# Reading a Binder Interface, Edit by Edit

The target is a GntR family transcriptional regulator from Actinomycetes, possibly only one domain of it. GntR proteins are bacterial regulators that bind DNA.

Target sequence: MLTSMDAYQDSYRFRLTIEPAALLEPGFVLDREALETARAQQRRLVDGDIRTIGNAQLYDLNSRFHEAVMACSRNTFFIDALRRVDRLRRLMEYRRSLQRDRALVRCAEHVEIADLLLAGKRAEASAYLREHLSSVGVEKASRPDG

The binder is a 91-residue minibinder.

Starting design: FYEKLAKLRAKVVKMAKEYKRENSGSGEDKYKEDRKFLDTVLDMANLELFKIIDEIDGDEDLSEEEKEERFDEILEFFMDLQDYVEDVLRQ

The site lies mostly on target helices. It is rich in arginine (Arg64, Arg83, Arg84, Arg87, Arg90, Arg95), with acidic Asp60 and Asp80 nearby. Between the charges lie greasier residues, including Leu88, Leu91, Met92 and Tyr94, and the chain's start, Met1 and Ser4, sits alongside. The binder meets this surface with its helices 2 and 3.

No structure or outcome here is measured: a structure prediction model supplies the complexes, and its scoring of the interface decides how each edit is judged. Each variant is compared with the baseline, the best design so far.

## Leu42Phe

Leu42, on binder helix 2, rests against the target's Arg87. This edit swaps it for a larger, aromatic side chain.

The variant is more likely to bind, by the model, and becomes the new baseline. Phe42 still lies against Arg87, now joined by the binder's Gln82, while Leu38 loses its contact there. A likely reason is that a flat ring covers the long arginine side chain better than leucine does.

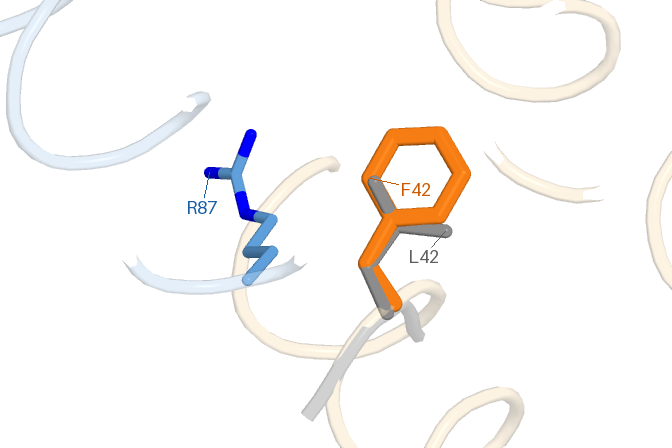
Leu42Phe beside target Arg87, with the old side chain in gray, the new one in orange and the target residue in blue. Here and below, any dashes link polar atoms that lie close in one sampled model; the discussion ignores those that don't recur across predictions.

## Asp39Gln/Phe71Ser

Asp39, on helix 2, forms salt bridges with target Arg83 and Arg87. Phe71, on helix 3, nestles among Ser4, Leu91, Met92 and Arg95.

The variant comes out far behind in the prediction, so the baseline stays. Gln39 keeps only a hydrogen bond to Arg83, and Ser71 just grazes Arg95. Lost charge pairing and lost greasy contact could each contribute; this variant cannot separate them.

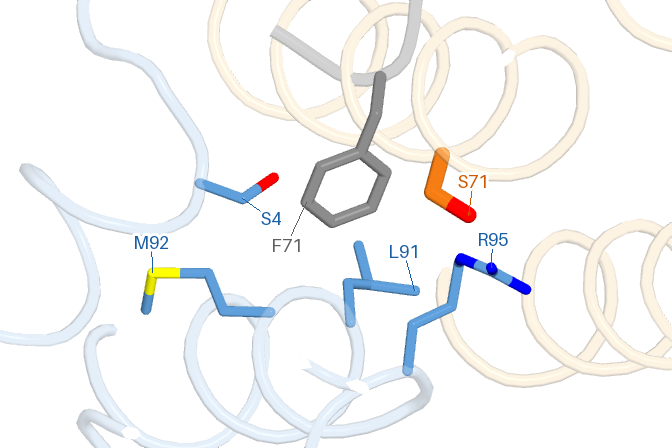
Phe71Ser, with target Ser4, Leu91, Met92 and Arg95.

## Phe50Ile

Phe50, on helix 2, touches the target's Arg90, Leu91 and Tyr94. Isoleucine is also greasy, but smaller and not aromatic.

The prediction puts this variant level with the baseline, which is kept. Ile50 holds on to Tyr94 alone. The lost contacts would suggest a cost, so they don't explain the result; perhaps a greasy side chain is enough here.

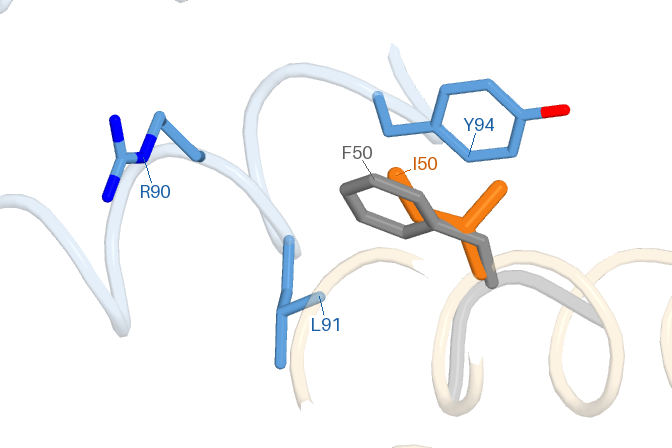
Phe50Ile, with target Arg90, Leu91 and Tyr94.

## Tyr31Ser

Tyr31, on helix 2, lies against target Thr76 and Asp80 and hydrogen-bonds to Asp80. Serine is much shorter.

By the model, the variant is about as likely to bind as the baseline, which stays in place. Ser31 has no steady contact with the target, so the tyrosine's contacts probably add little to the prediction.

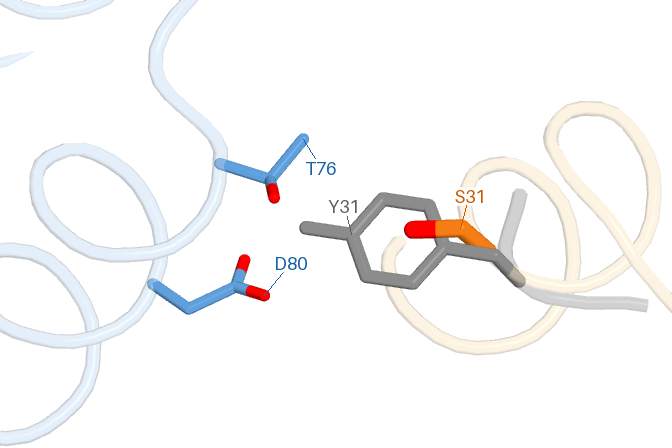
Tyr31Ser, with target Thr76 and Asp80.

## Ile53Glu/Glu86Tyr

Ile53, on helix 2, sits against the target's Tyr94 and Arg95. Glu86, on helix 3, forms a salt bridge with Arg84.

This variant is much less likely to bind, by the model, and is not carried forward. Glu53 touches Leu91 and Tyr94 but makes no salt bridge with Arg95; Tyr86 rests on Arg84 without the charge pair. Placing a charge against greasy residues is a plausible cost, though the two edits came together.

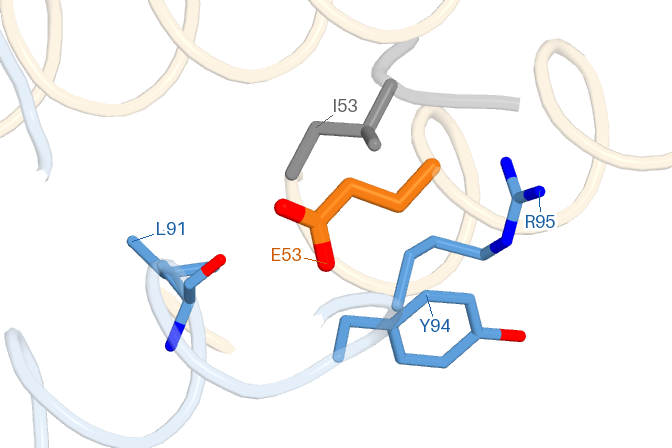
Ile53Glu, with target Leu91, Tyr94 and Arg95.

## Leu75Arg/Glu86Phe

Leu75, on helix 3, fits against target Ser4, Leu91 and Met92. Glu86 pairs with Arg84, as before.

Far behind in the prediction, the variant leaves the baseline unchanged. Arg75 hydrogen-bonds to the backbone of target Leu2 and keeps Met92, but the binder's Phe71 loses Ser4, Leu91 and Met92. Phe86 hardly reaches Arg84. A charged side chain probably suits this greasy patch poorly, but the lost Glu86 may matter too.

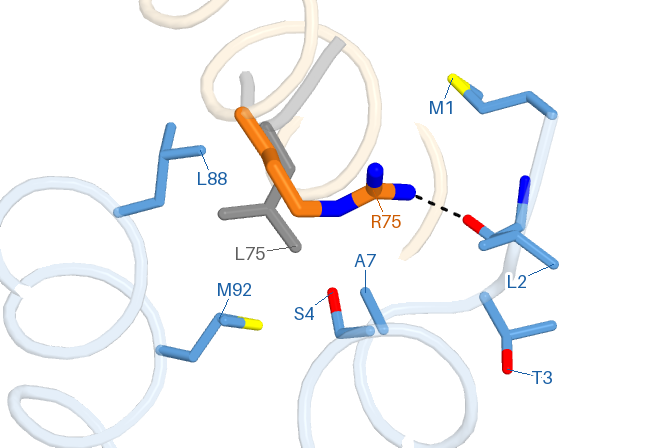
Leu75Arg, with target Met1, Leu2, Thr3, Ser4, Ala7, Leu88 and Met92.

## Tyr31Arg/Phe78Ile

Tyr31 again starts against Thr76 and Asp80. Phe78, on helix 3, covers the target's Arg87, Leu88 and Leu91.

The variant shows no clear change in the prediction, and the baseline remains. Arg31 touches Thr76 but loses the hydrogen bond to Asp80. Ile78 gives up Arg87 and keeps both leucines, which may be the contacts that matter more for a greasy residue.

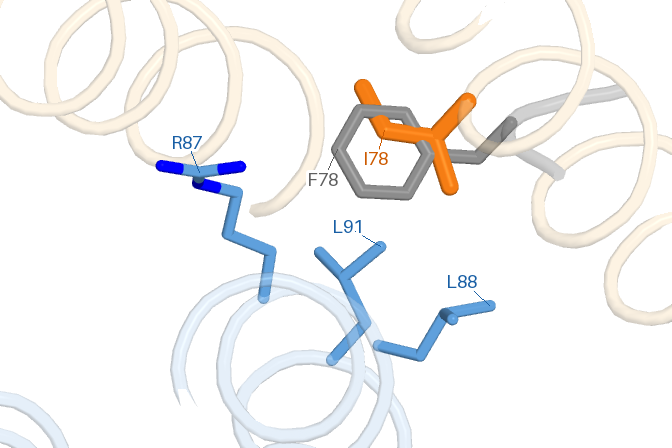
Phe78Ile, with target Arg87, Leu88 and Leu91.

## Asp83Thr

Asp83, on helix 3, makes a salt bridge with the target's Arg84. Threonine is polar but uncharged.

The model rates this variant about equal to the baseline, which is retained. Thr83 makes only slight contact with Arg84. The binder's Glu86 also pairs with that arginine, which may be why losing one acid costs little.

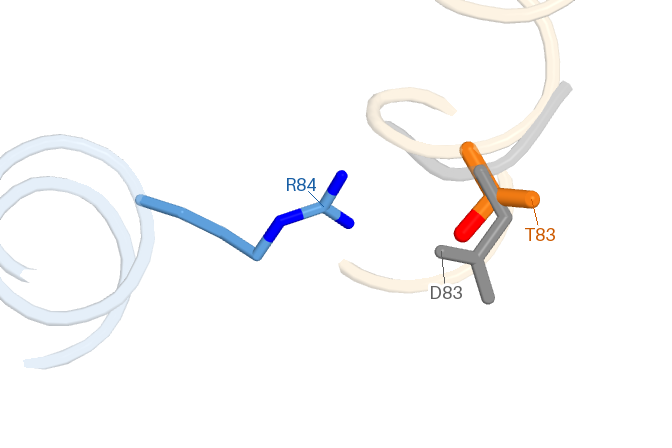
Asp83Thr, with target Arg84.

## Arg35Trp/Glu68Lys

Arg35, on helix 2, sits close to the target's Arg83, like charge near like charge. Glu68, on helix 3, forms a salt bridge with Arg95.

The variant comes out far behind, by the model, and the baseline stands. Trp35 lies against Arg83, while Lys68 scarcely meets Arg95. Replacing an acid with a base near an arginine is a likely problem, but tryptophan's part cannot be ruled out.

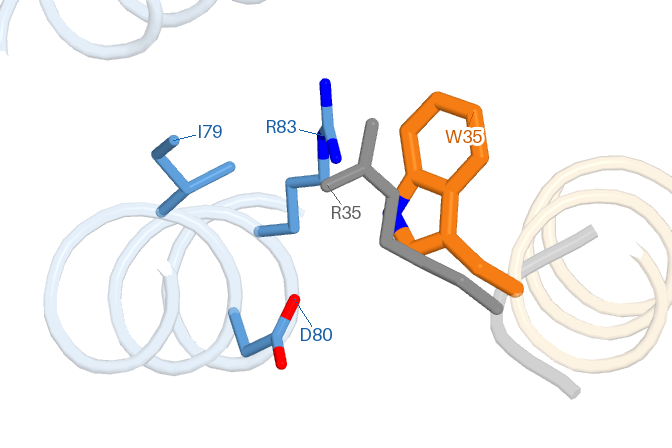
Arg35Trp, with target Ile79, Asp80 and Arg83.

## Arg35His

Here Arg35, with its like charge near Arg83, is edited alone.

The outcome is level with the baseline in the prediction, so nothing is carried forward. His35 contacts and hydrogen-bonds to the target's Asp80. That new polar contact seems to bring no visible gain, and the contacts don't say why.

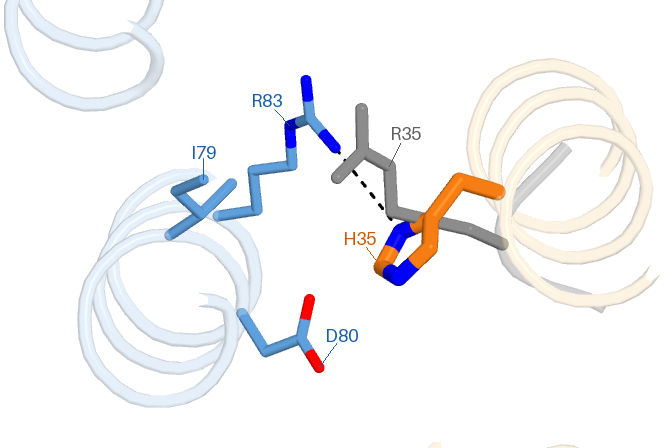
Arg35His, with target Ile79, Asp80 and Arg83.

## Phe50Tyr/Asp72Thr

Phe50 touches Arg90, Leu91 and Tyr94. Asp72, on helix 3, lies against target Thr3 and hydrogen-bonds to Ser4, including its backbone.

This variant comes out ahead in the prediction and is the new baseline. Tyr50 meets Ala56, Leu91 and Tyr94; Thr72 meets Met1. The binder's Glu68 now hydrogen-bonds to Ser4, which may make up for losing Asp72, although Glu86 loses its salt bridge with Arg84. The gain belongs to the pair, not to either edit alone.

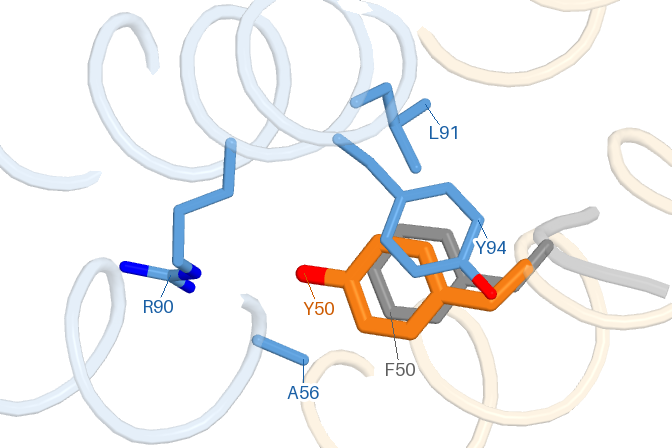
Phe50Tyr, with target Ala56, Arg90, Leu91 and Tyr94.

## Leu38Met/Leu49Tyr

Both residues are on helix 2. Leu38 only skims the target's Arg87, and Leu49 rests on Leu91.

The variant is less likely to bind, by the model, and the baseline holds. Met38 gains firmer contact with Arg87, and Tyr49 stays on Leu91. The contacts don't clearly explain the drop; tyrosine's added bulk may fit less well.

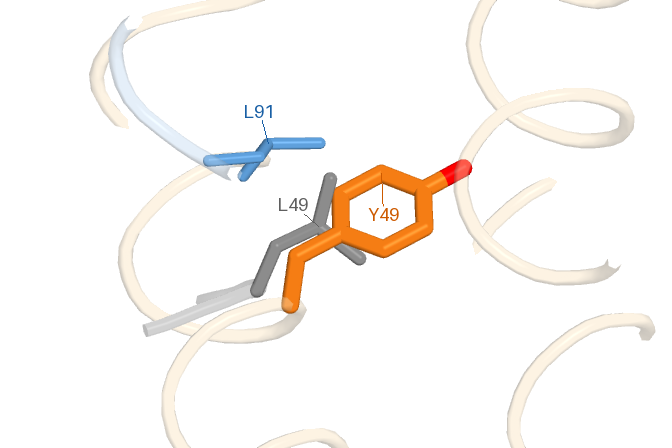
Leu49Tyr, with target Leu91.

## Leu75Arg/Asp83Glu

Leu75 again begins against Ser4, Leu91 and Met92, and Asp83 is paired with Arg84.

By the model, this variant is far less likely to bind, and the baseline is unchanged. Arg75 hydrogen-bonds to Ser4 and to the backbone of Leu2 but loses Leu91 and Met92. Glu83 barely meets Arg84. Arg75 has now fared badly with two different partners, which suggests that polar contacts don't repay the lost greasy ones.

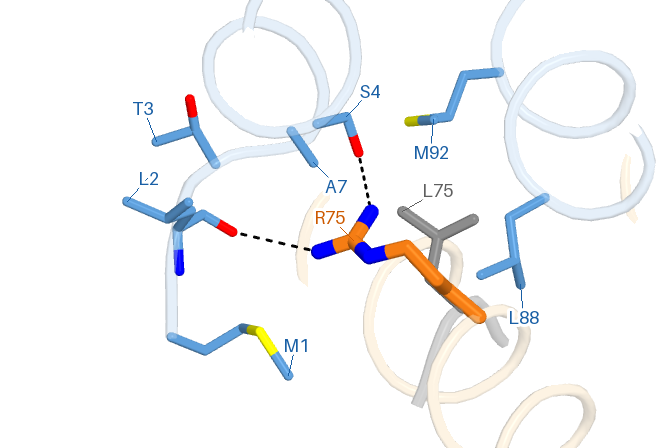
Leu75Arg, with target Met1, Leu2, Thr3, Ser4, Ala7, Leu88 and Met92.

## Asp39Asn/Phe71Tyr

Asp39 bridges Arg83 and Arg87, and Phe71 sits among Ser4, Leu91, Met92 and Arg95.

The variant falls far behind in the prediction and is dropped. Asn39 touches Arg83 and hydrogen-bonds to Arg87, without a charge to offer either. Tyr71 keeps only Arg95. Either loss could be responsible.

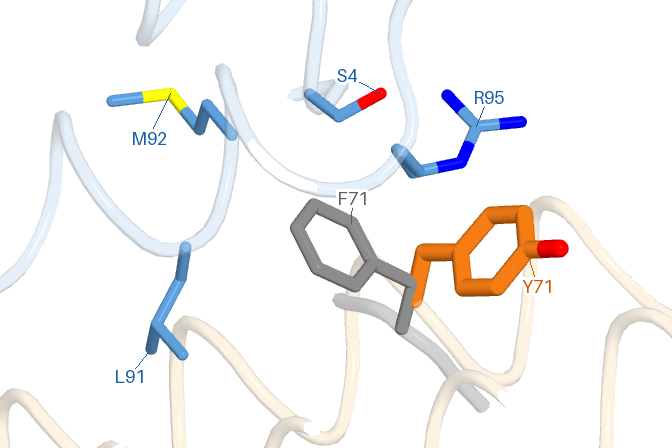
Phe71Tyr, with target Ser4, Leu91, Met92 and Arg95.

## Leu38Lys/Phe78Met

Leu38 has only marginal contact with Arg87, while Phe78 covers Arg87, Leu88 and Leu91.

The prediction places this variant ahead, making it the new baseline. Lys38 has no more contact than leucine had. Met78 keeps Leu88 and Leu91, and its flexible, greasy side chain may suit them. Still, Ile78 made those same contacts without a gain, so they don't fully explain the result, and the two edits share the credit.

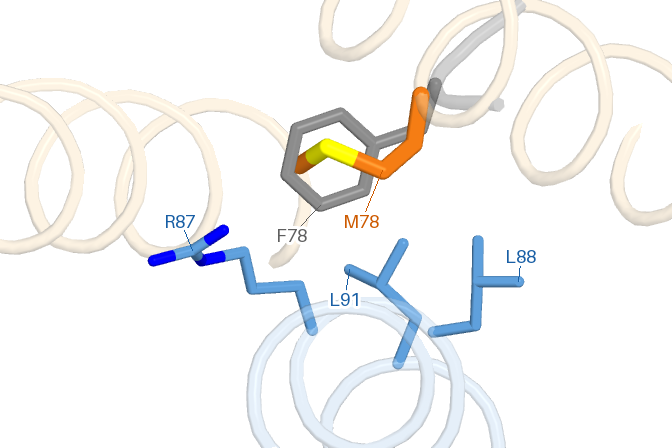
Phe78Met, with target Arg87, Leu88 and Leu91.

## Asn23Gln/Arg35Gln

Asn23, in a loop, has no steady contact with the target. Arg35 now touches Ile79 and Arg83.

The variant is roughly as likely to bind as the baseline, by the model, and is not adopted. Gln23 still makes no steady contact, and Gln35 hydrogen-bonds to Asp80. As with His35, a polar, uncharged-to-weakly-basic side chain appears tolerated.

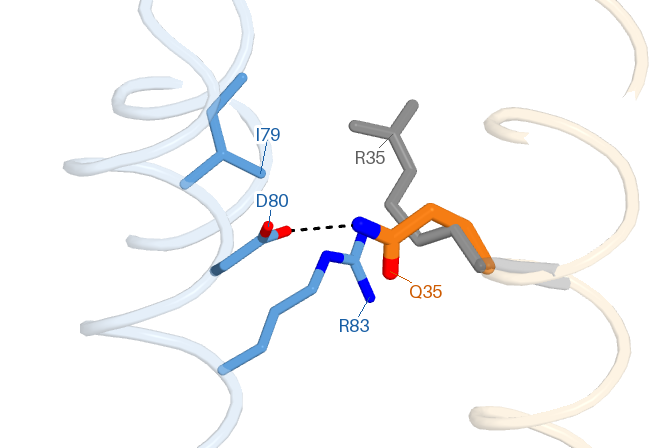
Arg35Gln, with target Ile79, Asp80 and Arg83.

## Phe42Gln/Gln82Tyr

Phe42 lies on Arg87. Gln82, on helix 3, touches Arg84 and Arg87, hydrogen-bonding to Arg87 and to the backbone of Arg84.

The variant is much less likely to bind, by the model, so the baseline stays. Gln42 still touches Arg87, and so does Tyr82, but Gln82's hydrogen bonds are gone. Losing the ring at 42 and the amide at 82 may both hurt.

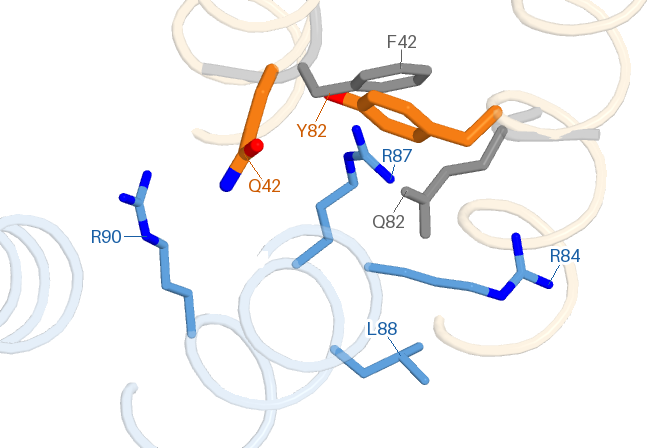
Phe42Gln and Gln82Tyr, with target Arg84, Arg87, Leu88 and Arg90.

## Asn46Asp/Tyr50Phe

Asn46, on helix 2, rests on Leu91. Tyr50 touches Ala56, Leu91 and Tyr94.

Neither ahead nor behind in the prediction, this variant leaves the baseline in place. Asp46 forms a salt bridge with Arg87 but leaves Leu91, a trade that may roughly balance. Phe50 keeps all of Tyr50's contacts.

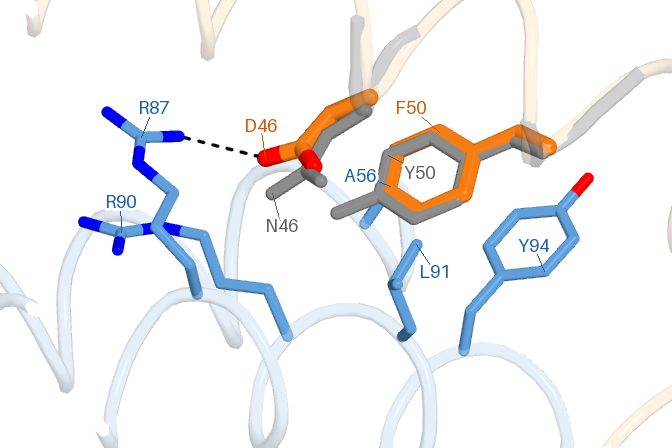
Asn46Asp and Tyr50Phe, with target Ala56, Arg87, Arg90, Leu91 and Tyr94.

## The final design

The best design is the baseline carrying Leu38Lys, Leu42Phe, Phe50Tyr, Asp72Thr and Phe78Met. By the model, it is far more likely to bind than the starting design.

Final design: FYEKLAKLRAKVVKMAKEYKRENSGSGEDKYKEDRKFKDTVFDMANLELYKIIDEIDGDEDLSEEEKEERFTEILEFMMDLQDYVEDVLRQ

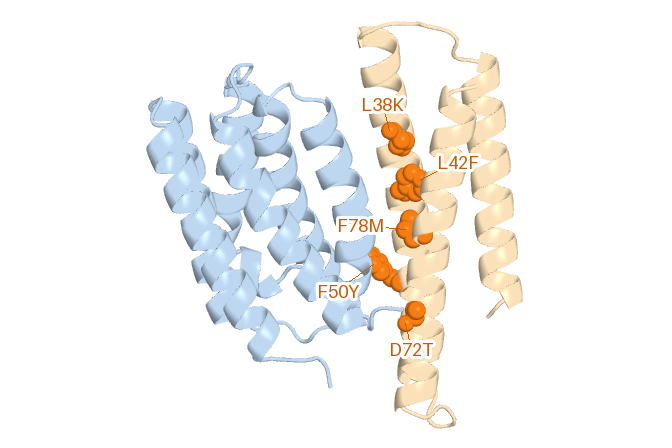
The whole final complex, with the target in pale blue, the binder in pale orange and the side chains that differ from the start as orange spheres.

## What this target wants from a binder

The predictions favor a greasy core on helices 2 and 3, framed by acids that answer the target's arginines. Leu75 is the clearest case: keep it greasy, since arginine fared badly twice. Phe71 and Ile53 look similar, though their edits always came with others. Position 42 favors phenylalanine over leucine against Arg87. Position 50 accepts phenylalanine, isoleucine or tyrosine, and 78 accepts several greasy side chains, with methionine part of the best design.

Among the charges, Asp39 facing Arg83 and Arg87, and Glu68 facing Arg95, are best kept, though neither was tested alone. Asp57 also pairs with Arg95 but was never edited. Asp83 appears replaceable, at least by threonine while Glu86 pairs with Arg84. Gln82 is worth keeping for its hydrogen bonds, with the doubt that it changed alongside Phe42.

Positions 31 and 35 tolerate change, so they are poor places to seek large gains. What to avoid, on these predictions, is charge in the greasy core, a base facing the arginines in place of an acid, and the assumption that a new contact always means better predicted binding.